Side-chain variation in a minibinder against phosphinothricin acetyltransferase

The target was phosphinothricin acetyltransferase from Nesterenkonia. Its binding site was a largely helical surface on which nonpolar side chains lay among histidines and charged residues.

Target sequence: MPDAASPDAVGIRDVQSRDLPAVRAIQTHYAHHTVTTFSEEPMSLAEWLASLEEKRAAGHPFLLAEQDGVILGFAYAGPWRWKSAYRHTVEDTIYLRPGAEGRGIGRRLLSELLSRCEAAGYRQAIAVLTDDASTAASYALHAKLGFTEVGRLADVGVKRGQTLSTVLMQRSLGS

The binder was a 65-residue design of two helices joined by a loop.

Starting sequence: SKEELERELEDLYDELMRESREANQYLLEHPDSDKDWRKMFEYYDKEFDEFKKRRKAVVEKLKAA

A model of the two together, with the target as the first chain:
């Protein structure tokens, strides 16, 4: 008999409205405790709901990983920039619940996200990472999934009393 | 003390994570319309506003320590 996934196996699925309290709690951790995102203010649930509705309307994937009803992380695609000529390019964002690292969850989330973006007709994916030791795992994850570093923007942000640079990574989706 | 304030801050985030899991479970067990979601989220956003106030107060005390 084929080995079925156990009830405790990590699953990947679309984010729904009911998931947004956990999405917010995870994002709040990174906004307040880390320099891995330039967001300093967490989004409210009302703002997350609007974002979910916008992503659904645009066909931008918004996925989560869960185990036993516990959300272990999420990832989404969004527009790279606002000008319409960029419409085939997405920026990916991924967050793991603190403590869920080192279980291959980030790889599964990002891999599925990129697959969904390709199926939706997107042609390029870009990641914007803080140039900091705390993002080394995200850099390695993106590199493992075929992103290459395409640039660095020196000293473009300030957070937690630090002047911060960004690293741009890029991957083609499809051919 | 600084250690007590750091513990208090950690406890706030542990509480936020716990409350968010409970909200997710409750919402899973009680599926609602888009209109109901907005009302429920307004309620949870009031709790989140309180979390932000408590966090800000602890952070300010840590800066003074």
């Amino acid at each position: 008999m084929p080995d079925a996934a156990s009830p405790d196996a990590v699953g990947i699925r679309d984010v729904q409205s009911r998931d947004l309290p956990a999405v917010r709690a995870i994002q709040t951790h990174y906004a307040h405790h880390t320099v891995t995102t330039f967001s300093e203010e967490p989004m409210s649930l009302a703002e997350w709901l609007a974002s979910l509705e916008e992503k659904r309307a645009a066909g931008h994937p918004f996925l989560l990983a869960e185990q036993d009803g516990v959300i272990l992380g999420f990832a989404y695609a969004g527009p790279w920039r606002w000008k319409s000529a960029y419409r085939h390019t997405v920026e990916d964002t991924i967050y793991l619940r603190p403590g869920a690292e080192g279980r291959g969850i980030g790889r599964r989330l990002l891999s599925e996200l990129l697959s969904r973006c390709e199926a939706a007709g997107y042609r390029q994916a870009i990641a914007v990472l803080t140039d900091d030791a705390s993002t080394a795992a995200s850099y390695a994850l993106h590199a493992k999934l075929g992103f290459t570093e395409v640039g660095r923007l020196a000293d473009v942000g300030v957070k937690r009393g630090q002047t911060l640079s960004t690293v741009l990574m890029q991957r083609s989706l499809g051919s | 003390s600084k250690e007590e304030l750091e513990r208090e801050l950690e406890d706030l985030y542990d509480e936020l994570m716990r409350e968010s899991r409970e909200a997710n479970q409750y919402l899973l067990e009680h599926p609602d319309s888009d209109k109901d979601w907005r009302k429920m989220f307004e309620y949870y956003d009031k709790e989140f506003d309180e979390f932000k106030k408590r966090r800000k107060a602890v952070v300010e005390k840590l800066k003074a320590a």

All structures and binding outcomes described here were computed, and none was measured. Each mutant was made from, and ranked against, the best design up to that point, termed the baseline. Mutations always refer to the binder.

(1) The binder was modified through L28Y, and its predicted affinity held steady. Binder Leu28, in the first helix, had rested against target Arg18, which the tyrosine only grazed. Loosening this contact appeared to cost little, and the starting design remained the baseline.

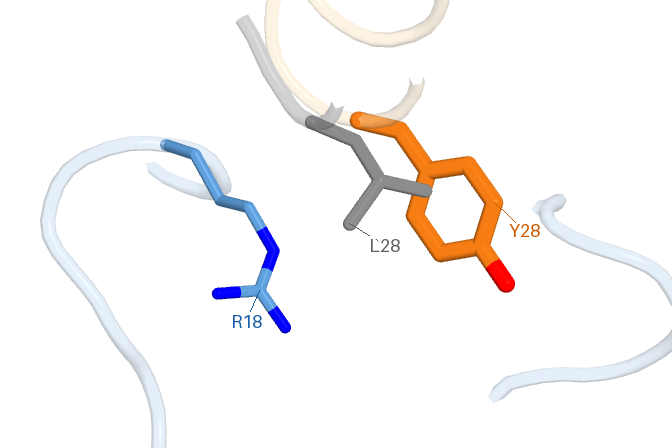
L28Y beside target Arg18, with the old side chain in gray, the new one in orange and target residues in blue. Only one of the repeated predictions is pictured each time, with dashes for its possible hydrogen bonds; the description keeps to bonds found in a majority of the models.

(2) Following F48N, predicted binding was greatly reduced. Binder Phe48, in the second helix, had lain against target Arg24, Thr28 and Pro42, whereas the mutant could not be placed reliably on the target. A small, polar amide presumably could not replace the broad nonpolar face of the ring. The phenylalanine was retained.

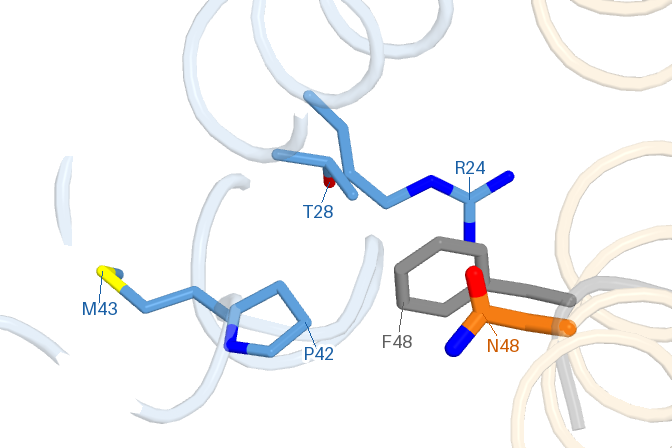
F48N laid onto the earlier design's pose, with target Arg24, Thr28, Pro42 and Met43.

(3) The computed outcome for R21D, compared with the baseline, was a gain. Binder Arg21, in the first helix, had held a positive charge close to target Arg97, and the aspartate formed a salt bridge with that residue instead. Binder Met17 also gained contact with it, although the second helix lost a hydrogen bond to target Ala46 and a contact with target Thr28. Exchanging repulsion for attraction was the likely source of the gain, and this mutant became the baseline.

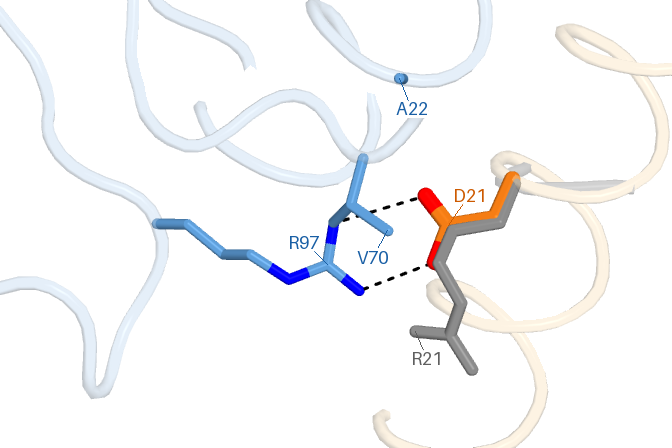
R21D with target Ala22, Val70 and Arg97.

(4) Carrying L28Y, now on the R21D background, the binder was unchanged in predicted binding. This time the tyrosine lay against target Arg18 much as the leucine had. Its ring and hydroxyl found no additional partner, and the mutation was set aside.

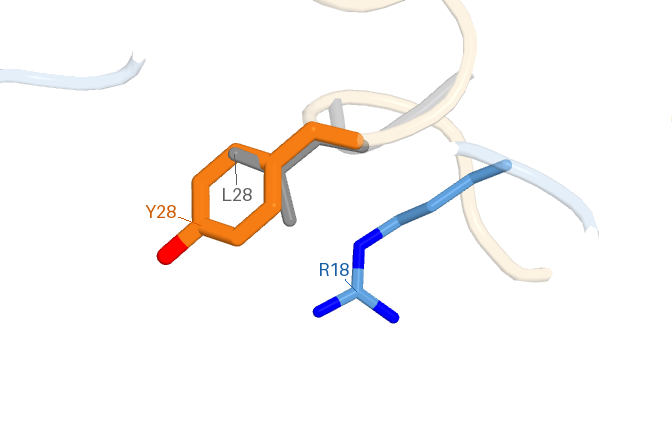
L28Y next to target Arg18.

(5) Relative to the baseline, Y13W+D45S was predicted to bind worse. Binder Tyr13, in the first helix, had contacted target His29, His32 and His33, with a hydrogen bond to His32. Tryptophan kept only His29 of these, reaching instead to target Pro98 and hydrogen bonding to the backbone of target Ala25. In the second helix, serine gave up the salt bridge from binder Asp45 to target Arg24 and the hydrogen bond to the backbone of target Leu45. Either mutation could have caused the loss, and neither was kept.

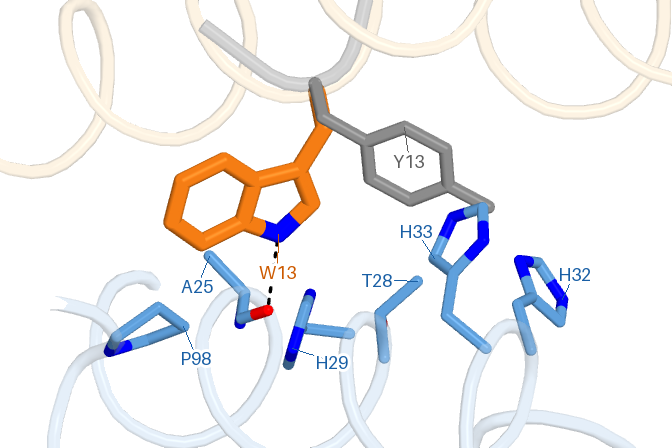
Y13W with target Ala25, His29, His32, His33 and Pro98.

(6) When the binder was modified through D45L, its predicted affinity fell sharply. Binder Asp45 had paired with target Arg24, touched target Ser44 and Leu45, and accepted a hydrogen bond from the latter's backbone. The mutant yielded no dependable bound arrangement. Leucine can form neither polar interaction, which suggested that this site favored a carboxylate, and the aspartate stayed.

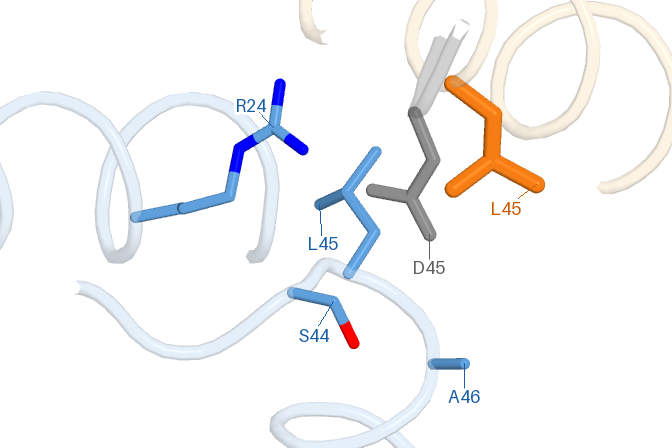
D45L with target Arg24, Ser44, Leu45 and Ala46.

(7) Following F41W, modelled binding was reduced. Binder Phe41, in the second helix, had occupied a nonpolar patch formed by target Leu20, Pro21, Leu45 and Leu49. Tryptophan reached only the last two, while binder Ser20 and Ala23 lost contact with target Pro21, and binder Leu28 with target Arg18. The bulkier indole may have disturbed the seating of the neighboring helix. The baseline was unchanged.

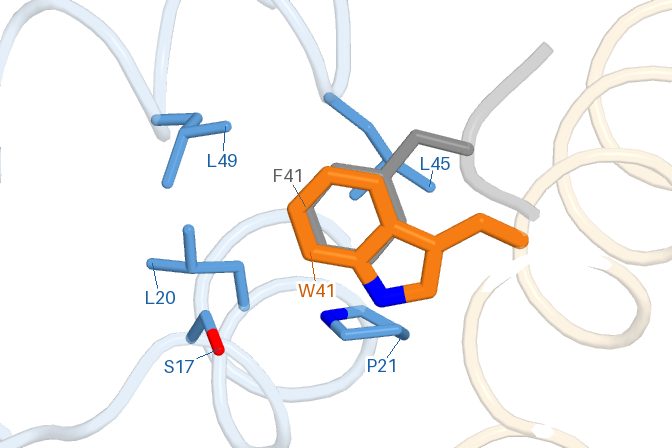
F41W with target Leu20, Pro21, Leu45 and Leu49.

(8) The predicted outcome for W37T+F48D, set against the baseline, was a large loss. Binder Trp37, early in the second helix, had covered target Ser17 and Arg18, and binder Phe48 had met target Arg24, Thr28 and Pro42. With both rings replaced by small polar groups, the position of the binder became uncertain. This mutant alone could not apportion the loss, and both mutations were dropped.

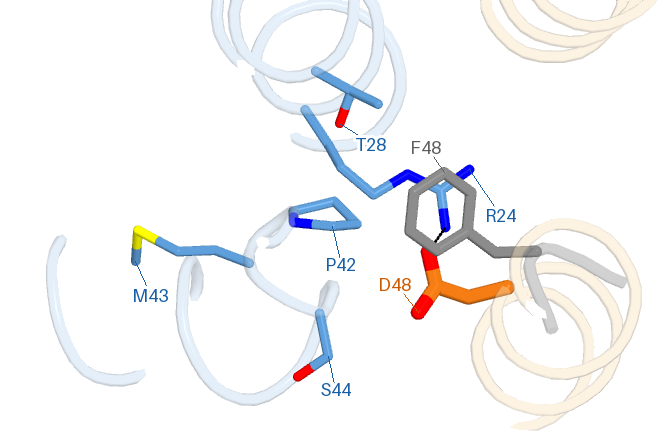
F48D with target Arg24, Thr28, Pro42, Met43 and Ser44.

(9) Carrying L28Y+F51W, the binder was improved in predicted binding. Binder Tyr28 preserved the contact with target Arg18. In the second helix, binder Phe51 had only skimmed target Thr28 and His32, whereas tryptophan settled against both, and binder Asp45 regained its hydrogen bond to the backbone of target Ala46. Because L28Y alone had been neutral on the same baseline, the longer reach of the indole was the likelier cause, though a joint effect remained possible. Both mutations entered the baseline.

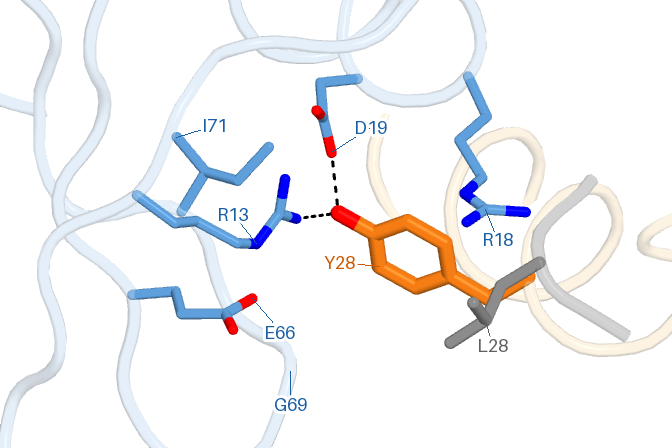
L28Y with target Arg13, Arg18, Asp19 and Ile71.

(10) Relative to the new baseline, F41I was expected to bind about the same. Isoleucine kept the contacts of binder Phe41 with target Leu45 and Leu49, and traded target Leu20 and Pro21 for Ala46. Together with F41W, this suggested that the position tolerated a smaller hydrophobic group more readily than a larger one. The mutation was not adopted.

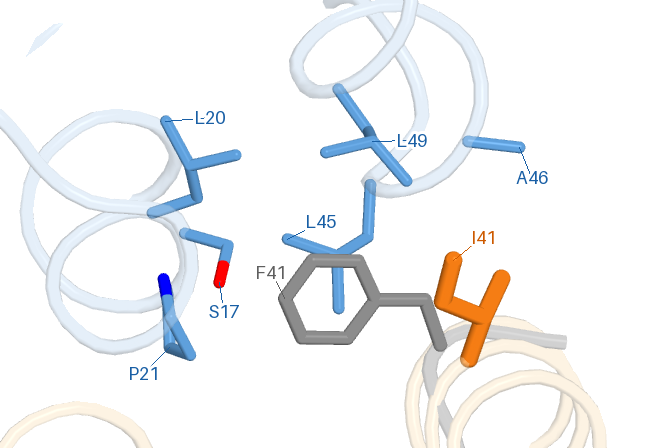
F41I with target Leu20, Pro21, Leu45, Ala46 and Leu49.

(11) The binder was modified through F48D alone, and its computed affinity fell steeply. The aspartate formed a salt bridge with target Arg24, but the ring's packing against that residue and target Thr28 and Pro42 disappeared, and binder Trp51 lost contact with target His32. As with asparagine, the missing nonpolar surface was the probable cause, and even a complementary charge did not compensate. The baseline kept Phe48.

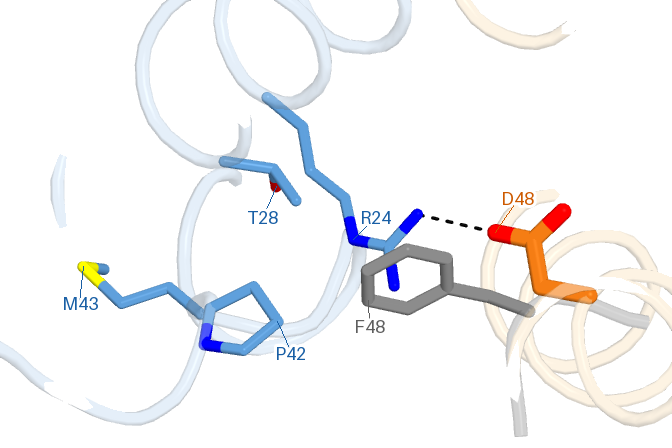
F48D with target Arg24, Thr28, Pro42 and Met43.

(12) Following K61R, predicted binding was essentially unaltered. Binder Lys61 lay near the end of the second helix, where neither it nor arginine made lasting contact with the target. The exchange also preserved the positive charge, and it was not carried forward.

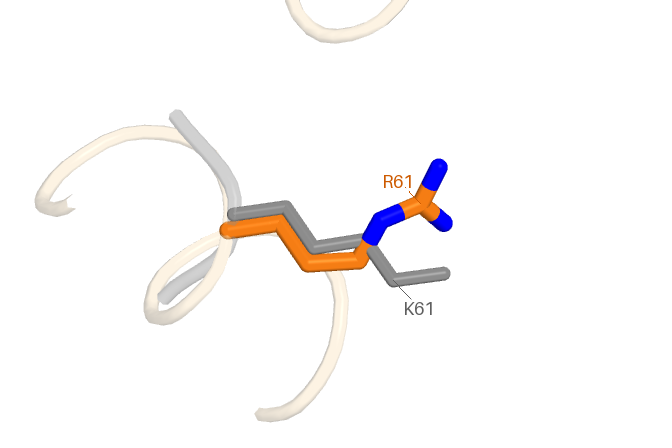
K61R, with no target residue near enough to be drawn.

(13) The modelled outcome for W37L, compared with the baseline, was a gain. Binder Trp37 had touched target Ser17 and Arg18, while leucine retained only Ser17. Elsewhere, binder Asp34 formed a salt bridge with target Arg18, and binder Arg38 came against target Leu49. The smaller side chain may have allowed these neighbors to approach the target, and the mutant became the baseline.

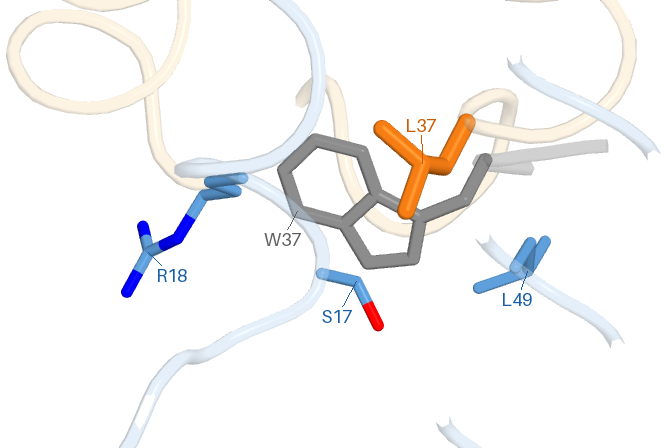
W37L with target Ser17, Arg18 and Leu49.

(14) Carrying S20W, the binder was severely impaired in predicted binding. Binder Ser20, in the first helix, had sat against target Pro21, whereas tryptophan extended to target Arg24, Ala25 and Thr28. Although new contacts also appeared elsewhere, binder Leu16 and Met17 both lost target Ala25, and the methionine lost target Ile26 as well. The indole probably wedged apart closely fitted helices, and the serine was retained.

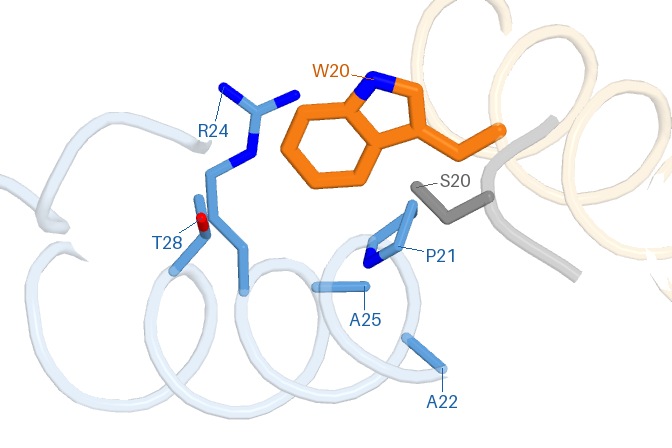
S20W with target Pro21, Ala22, Arg24, Ala25 and Thr28.

(15) Relative to the baseline, P31V was predicted to bind better. Binder Pro31, in the loop, had scarcely reached target Arg18, whereas the valine hydrogen bonded to it through its own backbone. Binder Asn24 gained contacts with target Asp19 and Pro21, including a hydrogen bond to the former's backbone. In exchange, binder Asp34 lost its salt bridge to target Arg18, and binder Tyr28 lost a hydrogen bond to target Arg13. Removing the proline ring may have freed the loop to fit more closely. The mutation joined the baseline.

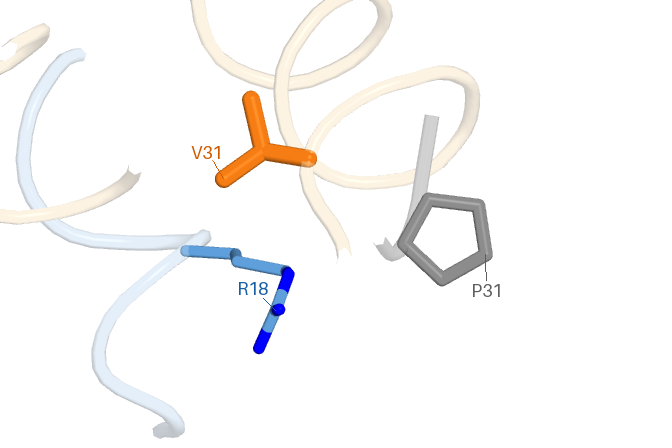
P31V beside target Arg18.

(16) When the binder was modified through R38G+R55H, its predicted affinity fell. Both positions lay in the second helix. Glycine removed the contact of binder Arg38 with target Leu49 and its salt bridge to target Glu53, and may also have made the helix less stable. Histidine still touched target His32 but lacked the hydrogen bond that binder Arg55 had made to it. The two effects were not separated, and both arginines stayed.

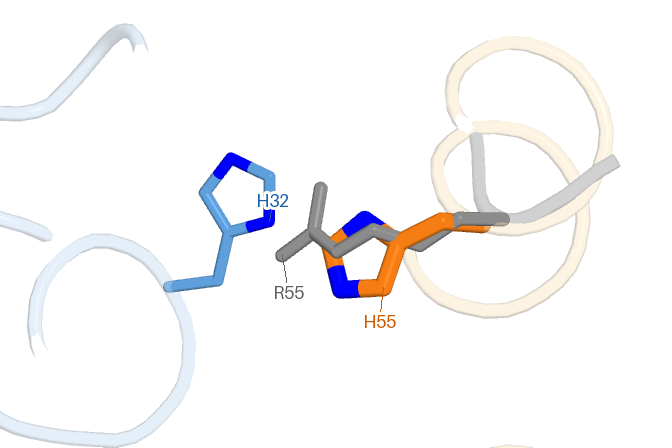
R55H beside target His32.

(17) Following L16T, computed binding was reduced. Binder Leu16, in the first helix, had fitted against target Ala25 and Thr28, whereas threonine made only marginal contact with the alanine. The shorter, more polar side chain probably left this surface poorly covered, and the mutation was not kept.

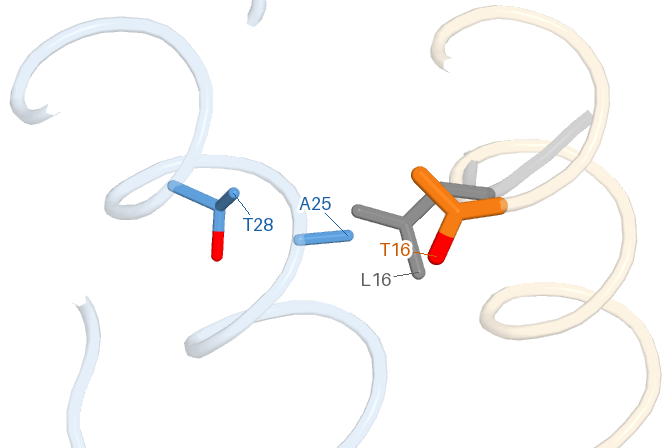
L16T with target Ala25 and Thr28.

The best design overall was mutant 15, which carried R21D+L28Y+P31V+W37L+F51W. It was predicted to bind far better than the starting design, and its interface was modelled with confidence.

Final sequence: SKEELERELEDLYDELMRESDEANQYLYEHVDSDKDLRKMFEYYDKEFDEWKKRRKAVVEKLKAA

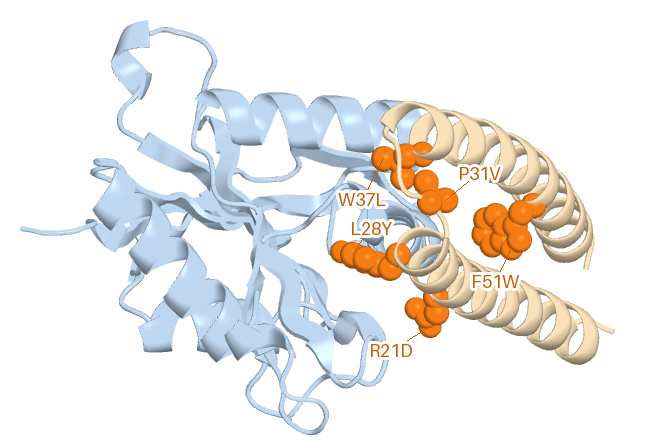
The final complex, with the target in pale blue, the binder in pale orange and the side chains that differ from the start as orange spheres.

Taken together, the predictions favored a second binder helix with an aromatic ring at position 48, against target Arg24, Thr28 and Pro42, and a carboxylate at position 45, paired with target Arg24 and the nearby backbone. They favored phenylalanine or isoleucine at binder position 41, facing target Leu45 and Leu49, and leucine over tryptophan at position 37. Binder Trp51, introduced together with Tyr28, appeared to suit target Thr28 and His32. Binder Arg38 and Arg55, tested only as a pair, were best left facing target Glu53 and His32, respectively.

Along the binder's first helix and loop, the predictions favored a nonpolar leucine at position 16, a small residue at 20, an acid at 21 opposite target Arg97, and valine over proline at 31, near target Arg18. Binder Tyr13 engaged target His32 and His33, although its contribution was never isolated. The changes to avoid, on the same computed evidence, were small polar or acidic groups at binder position 48, loss of the carboxylate at 45, a positive charge at 21, threonine at 16, and the bulk of tryptophan at 20 or 41.